Tuning an antibody Fv against a Nitrobacteraceae chemotaxis protein

The target, a chemotaxis protein or possibly one domain of it: MNEAWTKDEKGNIVVFPLAGYETMVVENQALALRLPFMVQGDKQTSPSGSLQLIISNAADVRDLGQALIDAAERIEQAAKGA

The starting Fv, heavy and light chains: VH: QVQLQESGPGLVKPSETLSLTCTVSGGSISSIGSYSGWIRQPPGKGLEWIGSIYHSGRTKYNPSLKSRVTISVDTSKNQFSLKMNSMTAADTAVYYCARLQSESESDYFWFGEEAFEYWGQGTLVTVSS VL: QSALTQPPSVSGAPGQRVAISCTGSSAFDPLYFVAHWYQQLPRTAPKLLIYGDDERLSGVPDRFSGSQSGTSASLVITGLQPEDEADYFCQSSDTSLNALVFGTGTKVTVL

In silico complex, binder last:
Amino acid sequence: MNEAWTKDEKGNIVVFPLAGYETMVVENQALALRLPFMVQGDKQTSPSGSLQLIISNAADVRDLGQALIDAAERIEQAAKGA
Amino acid sequence: QVQLQESGPGLVKPSETLSLTCTVSGGSISSIGSYSGWIRQPPGKGLEWIGSIYHSGRTKYNPSLKSRVTISVDTSKNQFSLKMNSMTAADTAVYYCARLQSESESDYFWFGEEAFEYWGQGTLVTVSS
Amino acid sequence: QSALTQPPSVSGAPGQRVAISCTGSSAFDPLYFVAHWYQQLPRTAPKLLIYGDDERLSGVPDRFSGSQSGTSASLVITGLQPEDEADYFCQSSDTSLNALVFGTGTKVTVL
């Protein structure tokens, strides 16, 4: 069982809508990744949440990128089959 | 100052393929965070988004046109292009190229906020035998 | 299919206030609804006036203002001038279809 997901009192996974993304290659070595998100009451143009992360090598960046592409394909396929 | 100029034929026969090119000056077409697009306007009517191409090469197309549209980039000439197959009289319109130019060193994107800051002057394409 | 509906025309005398509505169909997600506004003078290309609901581009007079609520937006012109006579288009994104949508357009007439 993956216990990494934070849940609320009703057992629902705690998530916030993503407003966008920003990436920057740092010193030709790492990816800085900024993920602005909306808390309740926010407008998309004024997100009050933000997560700033670093991924310290290209292989990990590539693995994450591929996982996101794979997830998008599954979502798109489910929409067609429904 | 970023400037856009459309080029291509003004007359296309029915069932043939339209091919237009937009030349960008005053900014690199491959700038991180930038994107380019094509919009058309039938005479006396509204604007219709055809599609966009991002600095990464990723494309998005109007779902109603997707099956017959290709947008591509030529970075060596600082140009992007529209190819639209199977033209009919209903495709007669002024075709605009347009662009959002980013000066940022980071690749950023805000969901739902896409807009076009720079526009070409437009080129009339008539579909007639 | 998503759609942005605008009144076909509005009119006002010089110095007056006009407002242009932009109403999104139920296909738009209110969480991601952002409206931009373009001015199109006769026989010219559209020009971006307002970005991100309410941010004027450089050189746009402050008599132009934008606002947004839910899946609707409004462009207001105060102190109407003869040079404001043009077509105005709102534009947003249907994020579920990954598509950009222009409004039906509004002709502003200065009397």

The site centres on a target strand running from Gly20 to Met24, with loop residues Pro17 to Ala19, Met38 and Lys43 to Pro47 nearby. Heavy CDR-H3 pairs with the strand through backbone hydrogen bonds, while light CDR-L1 meets the loops. Numbering is sequential along each chain and follows no antibody scheme. All structures and binding effects here are computed, not measured, and may be mistaken.

Round 1. The prediction for heavy p.Tyr108Pro shows essentially no effect on binding, so the starting Fv remains the working design. Proline rests against target Glu22 as tyrosine does, which suggests that this contact needs neither an aromatic ring nor a hydroxyl.

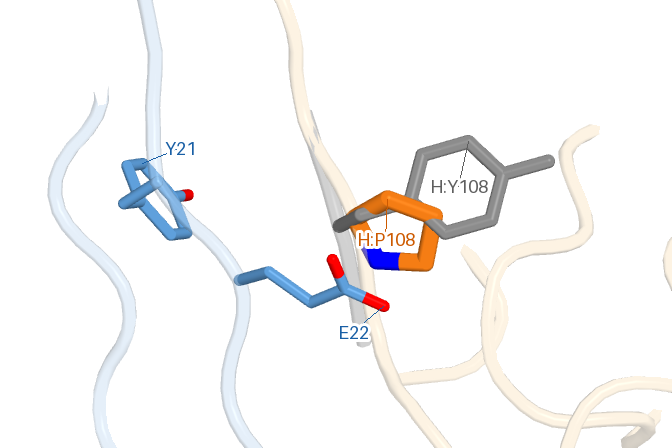
Heavy p.Tyr108Pro, with the old side chain in gray, the new one in orange, and target Tyr21 and Glu22 in blue. These views use one predicted model apiece and draw its polar contacts as dashes; the text follows the consensus of the predictions, so the two can differ.

Round 2. With heavy p.Asp107Phe and p.Phe111Gln in place, the binder is predicted to fall far short of the working design, and both are dropped. Heavy Asp107 pairs backbone to backbone with target Thr23. Heavy Phe111 lies across target Leu18, Ala19, Gly20 and Tyr21, while its backbone hydrogen-bonds to Gln44 and to the backbone of Ala19. Neither replacement can be placed reliably, and the loss cannot be assigned to one mutation.

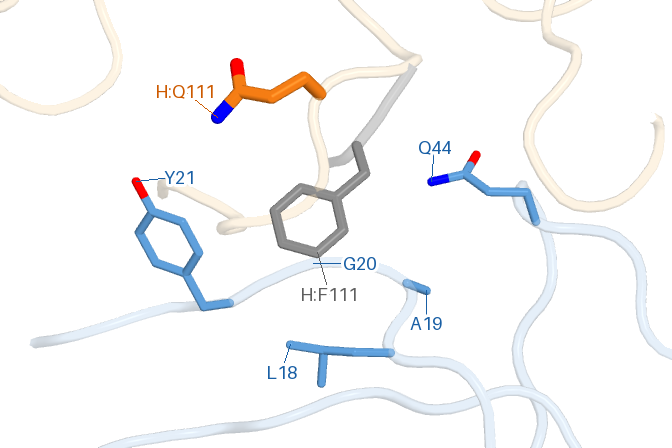
Heavy p.Phe111Gln, laid onto the earlier design's pose, with target Leu18 to Tyr21 and Gln44.

Round 3. The model suggests that light p.Tyr32Lys leaves affinity far lower than before, so tyrosine stays. It hydrogen-bonds to the backbone of target Leu18 and sits against Met38 and Gln44. Lysine's position is uncertain, but a flexible, charged chain is probably a poor substitute for a flat ring with a polar tip.

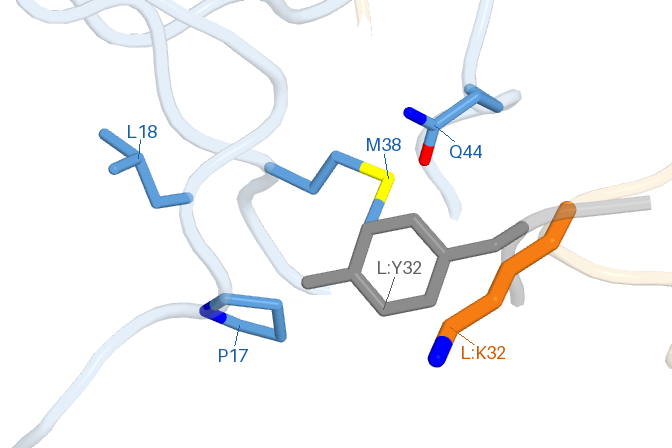
Light p.Tyr32Lys with target Pro17, Leu18, Met38 and Gln44.

Round 4. Against the working design, the heavy p.Phe111His variant loses on predicted affinity and is set aside. The model finds no dependable placement for histidine. Although aromatic, it is smaller and more polar than phenylalanine, and may cover target Leu18 to Tyr21 less well.

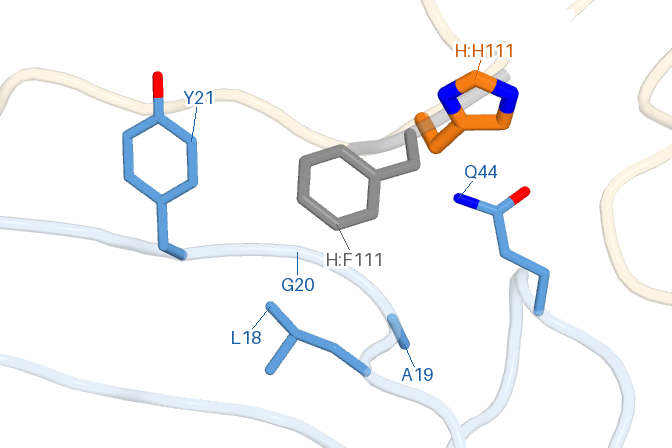
Heavy p.Phe111His with target Leu18 to Tyr21 and Gln44.

Round 5. Given heavy p.Phe109Met and light p.Asp53Ser, the model expects roughly unaltered binding, and neither is carried forward. Methionine keeps both the backbone hydrogen bond and the packing with target Tyr21, so another nonpolar side chain seems able to serve here. In CDR-L2, light Asp53 only grazes target Thr45, and serine makes no lasting contact.

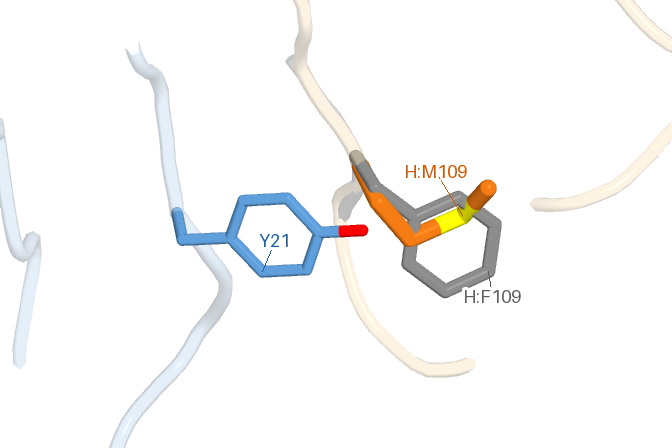
Heavy p.Phe109Met beside target Tyr21.

Round 6. The predicted effect of heavy p.Trp110Arg on binding is favorable, and the mutation enters the working design. Tryptophan packs against target Ala19, Pro36 and Pro47. Arginine retains Ala19 and Pro47 but gives up Pro36, and heavy Glu113 also loses its packing on target Gln44. These lost contacts do not explain the gain, though a slimmer, flexible chain may fit more easily than the bulky indole.

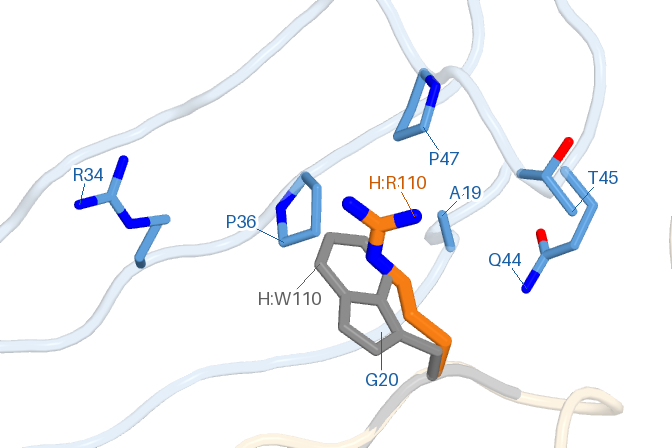
Heavy p.Trp110Arg among target Ala19, Arg34, Pro36, Gln44 and Pro47.

Round 7. With heavy p.Gly33Asn and p.Phe111Pro in place, modelled binding is far weaker than that of the working design, and both are discarded. Heavy position 33, in CDR-H1, has no stable target contact with either residue. Heavy Pro111 keeps the hydrogen bond to target Gln44 but loses the packing along Leu18 to Tyr21 and the backbone bond to Ala19, consistent with proline's missing amide hydrogen. Heavy Arg110 also leaves target Ala19 and Pro47, and light Val34 leaves target Gln44, while light Gln68 gains a hydrogen bond to target Lys43. Proline is the likelier cause, although it is not tested alone.

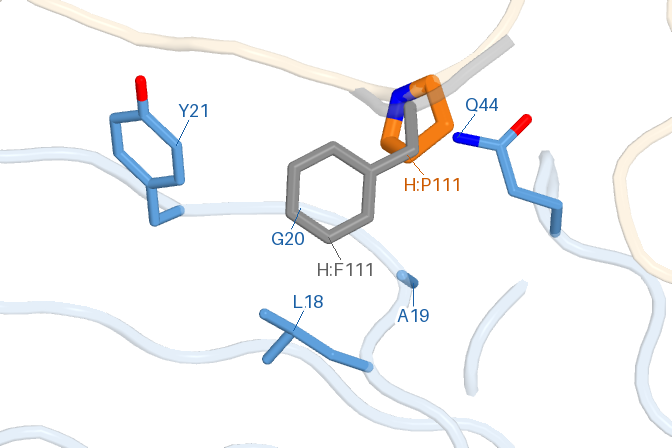
Heavy p.Phe111Pro with target Leu18 to Tyr21 and Gln44.

Round 8. The model suggests that heavy p.Ser106Asn leaves affinity about where it was, so serine stays. Both residues hydrogen-bond to target Glu22 and pack against Glu22 and Met24. Either small polar side chain appears adequate.

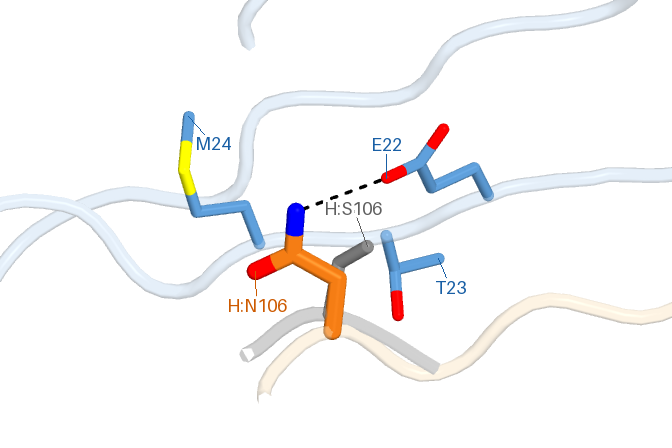
Heavy p.Ser106Asn with target Glu22, Thr23 and Met24.

Round 9. Against the working design, the heavy p.Tyr54Trp variant roughly ties on computed affinity and is not adopted. Neither ring at this CDR-H2 position engages the target steadily, so the larger one presumably has nothing to add.

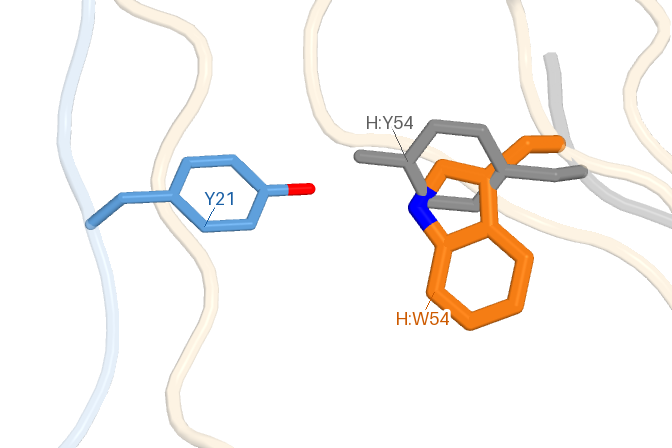
Heavy p.Tyr54Trp, drawn with target Tyr21.

Round 10. Given light p.Leu31Phe and p.Tyr32Gln, the model expects diminished binding, and the pair is rejected. Light Leu31 nestles against target Pro17 and Met38, whereas phenylalanine only brushes Met38 and Gln44. Light Gln32 loses tyrosine's hydrogen bond to target Leu18 and its packing on Met38, keeping a faint contact with Gln44. CDR-L1 seems to lose its close fit, but each mutation's share is unknown.

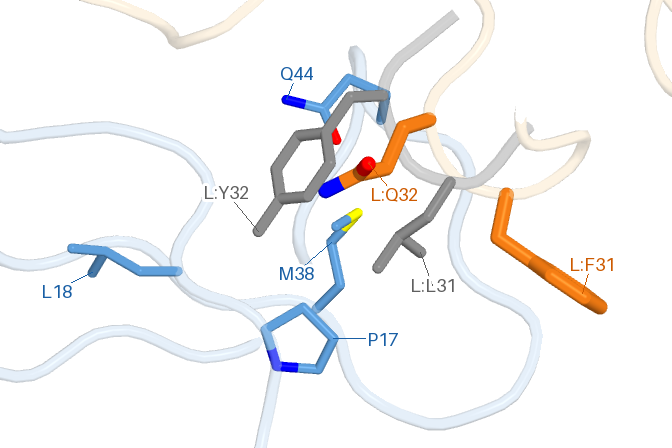
Light p.Leu31Phe and p.Tyr32Gln with target Pro17, Leu18, Met38 and Gln44.

Round 11. The prediction for heavy p.Phe111Thr is strongly unfavorable to binding, and phenylalanine is retained. Threonine cannot be positioned with confidence. Its short, branched side chain probably cannot span target Leu18 to Tyr21 as the ring does.

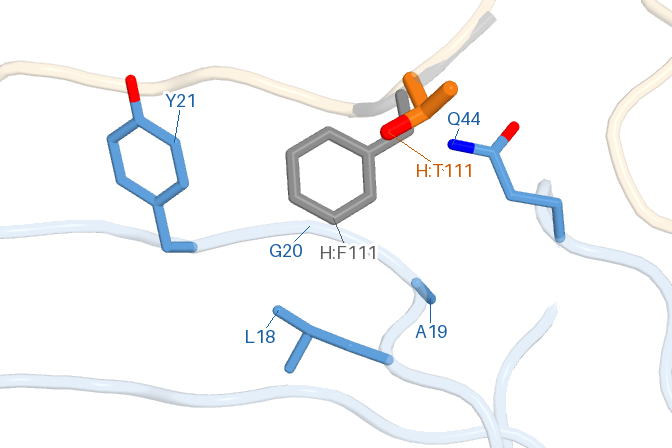
Heavy p.Phe111Thr with target Leu18 to Tyr21 and Gln44.

Round 12. With heavy p.Phe111Asp in place, the binder is predicted to trail the working design by a wide margin, and the mutation is dropped. The new geometry is again unresolved. Aspartate removes the ring and would bring a charge against a largely nonpolar patch, where shedding water is likely to be costly.

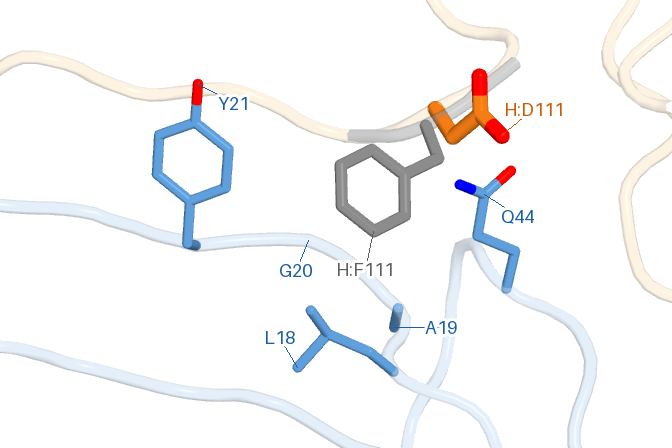
Heavy p.Phe111Asp with target Leu18 to Tyr21 and Gln44.

Round 13. The model suggests that heavy p.Glu113Thr leaves affinity higher than before, and it joins heavy Arg110 in the working design. Glutamate by now only skims target Gln44 and Thr45, and threonine skims Gln44 alone. Such slight contacts do not account for the gain; removing a charge at the rim or altering the loop's preferred shape might.

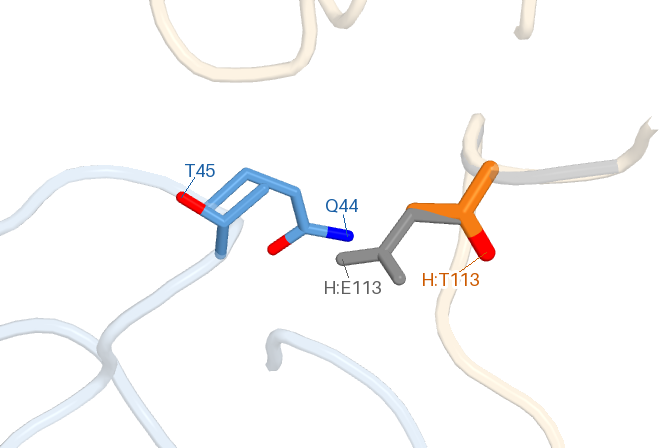
Heavy p.Glu113Thr with target Gln44 and Thr45.

Round 14. Against the working design, the variant with heavy p.Ser104Asn and p.Arg110Leu wins on predicted affinity, and both mutations are kept. Heavy Ser104 has a marginal contact with target Glu22, which asparagine does not sustain. Heavy Arg110 at this stage packs against target Ala19, Gln44 and Pro47 and hydrogen-bonds to the Gln44 backbone, whereas leucine rests on Ala19 and Thr45. This round alone cannot divide the credit.

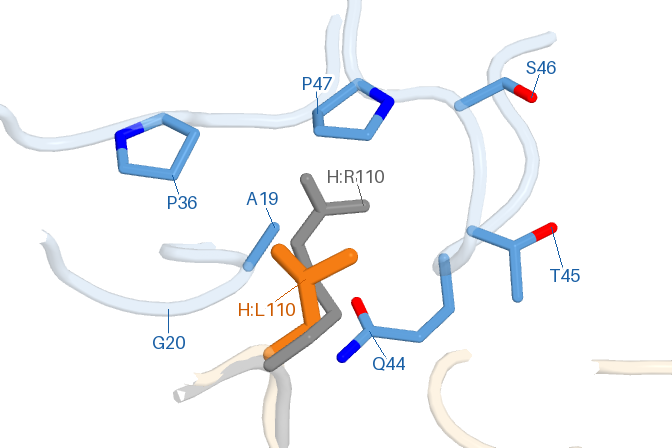
Heavy p.Arg110Leu among target Ala19, Pro36, Gln44, Thr45 and Pro47.

Round 15. Given heavy p.Leu110Arg, the model expects weaker binding, so leucine stays. Arginine gives up target Thr45 and recovers its Gln44 and Pro47 contacts, hydrogen bond included, but lies close to the positive charge of target Arg34. Because heavy Asn104 is unchanged, this reversal isolates leucine's advantage. Leucine plausibly avoids both that repulsion and the bulk of the original tryptophan.

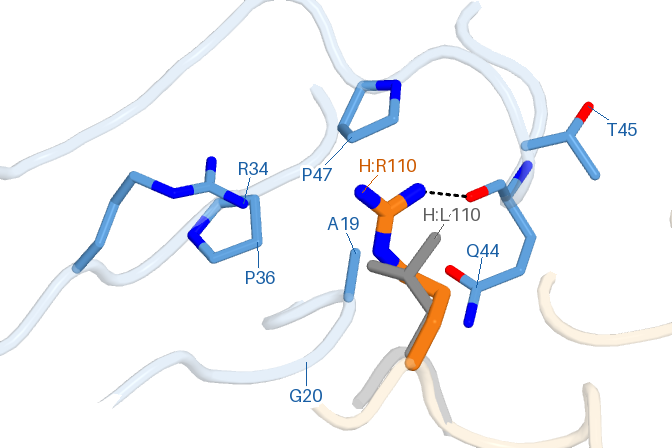
Heavy p.Leu110Arg among target Ala19, Arg34, Gln44, Thr45 and Pro47.

The best design comes from round 14 and differs from the start by heavy p.Ser104Asn, p.Trp110Leu and p.Glu113Thr. Its predicted binding is far better than that of the starting Fv, and its interface is modelled with moderate confidence.

The final sequence: VH: QVQLQESGPGLVKPSETLSLTCTVSGGSISSIGSYSGWIRQPPGKGLEWIGSIYHSGRTKYNPSLKSRVTISVDTSKNQFSLKMNSMTAADTAVYYCARLQSENESDYFLFGTEAFEYWGQGTLVTVSS VL: QSALTQPPSVSGAPGQRVAISCTGSSAFDPLYFVAHWYQQLPRTAPKLLIYGDDERLSGVPDRFSGSQSGTSASLVITGLQPEDEADYFCQSSDTSLNALVFGTGTKVTVL

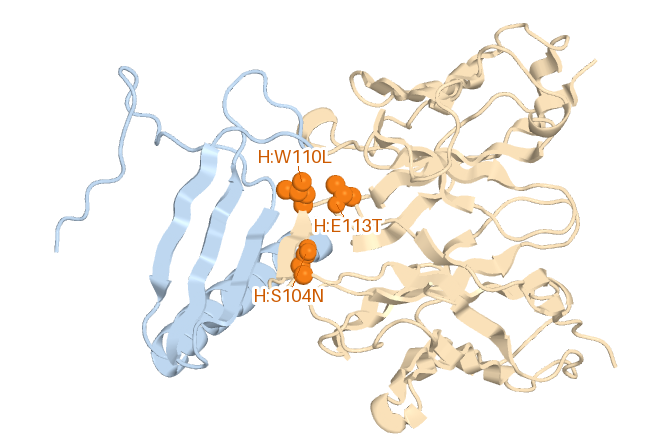
The whole final complex, with the target in pale blue, the binder in pale orange and the side chains that differ from the start as orange spheres.

The predictions favor a CDR-H3 that keeps heavy positions 107, 109 and 111 paired with the backbone of target Thr23, Tyr21 and Ala19. At heavy 111 they favor phenylalanine's large nonpolar ring: histidine is worse, and threonine, aspartate and the variants containing glutamine or proline are far worse. On the light chain they favor Tyr32, which combines packing with a hydrogen bond, alongside aliphatic Leu31 on target Pro17 and Met38.

At heavy 110, the model prefers a medium-sized, uncharged hydrophobic residue, placing leucine above arginine and arginine above tryptophan. At heavy 113 it prefers threonine to glutamate. It tolerates the contact-preserving swaps at heavy 106, 108 and 109 without rewarding them. The predictions argue against small or polar residues at heavy 111, losing the ring at light 32, and great bulk or positive charge at heavy 110, near target Arg34.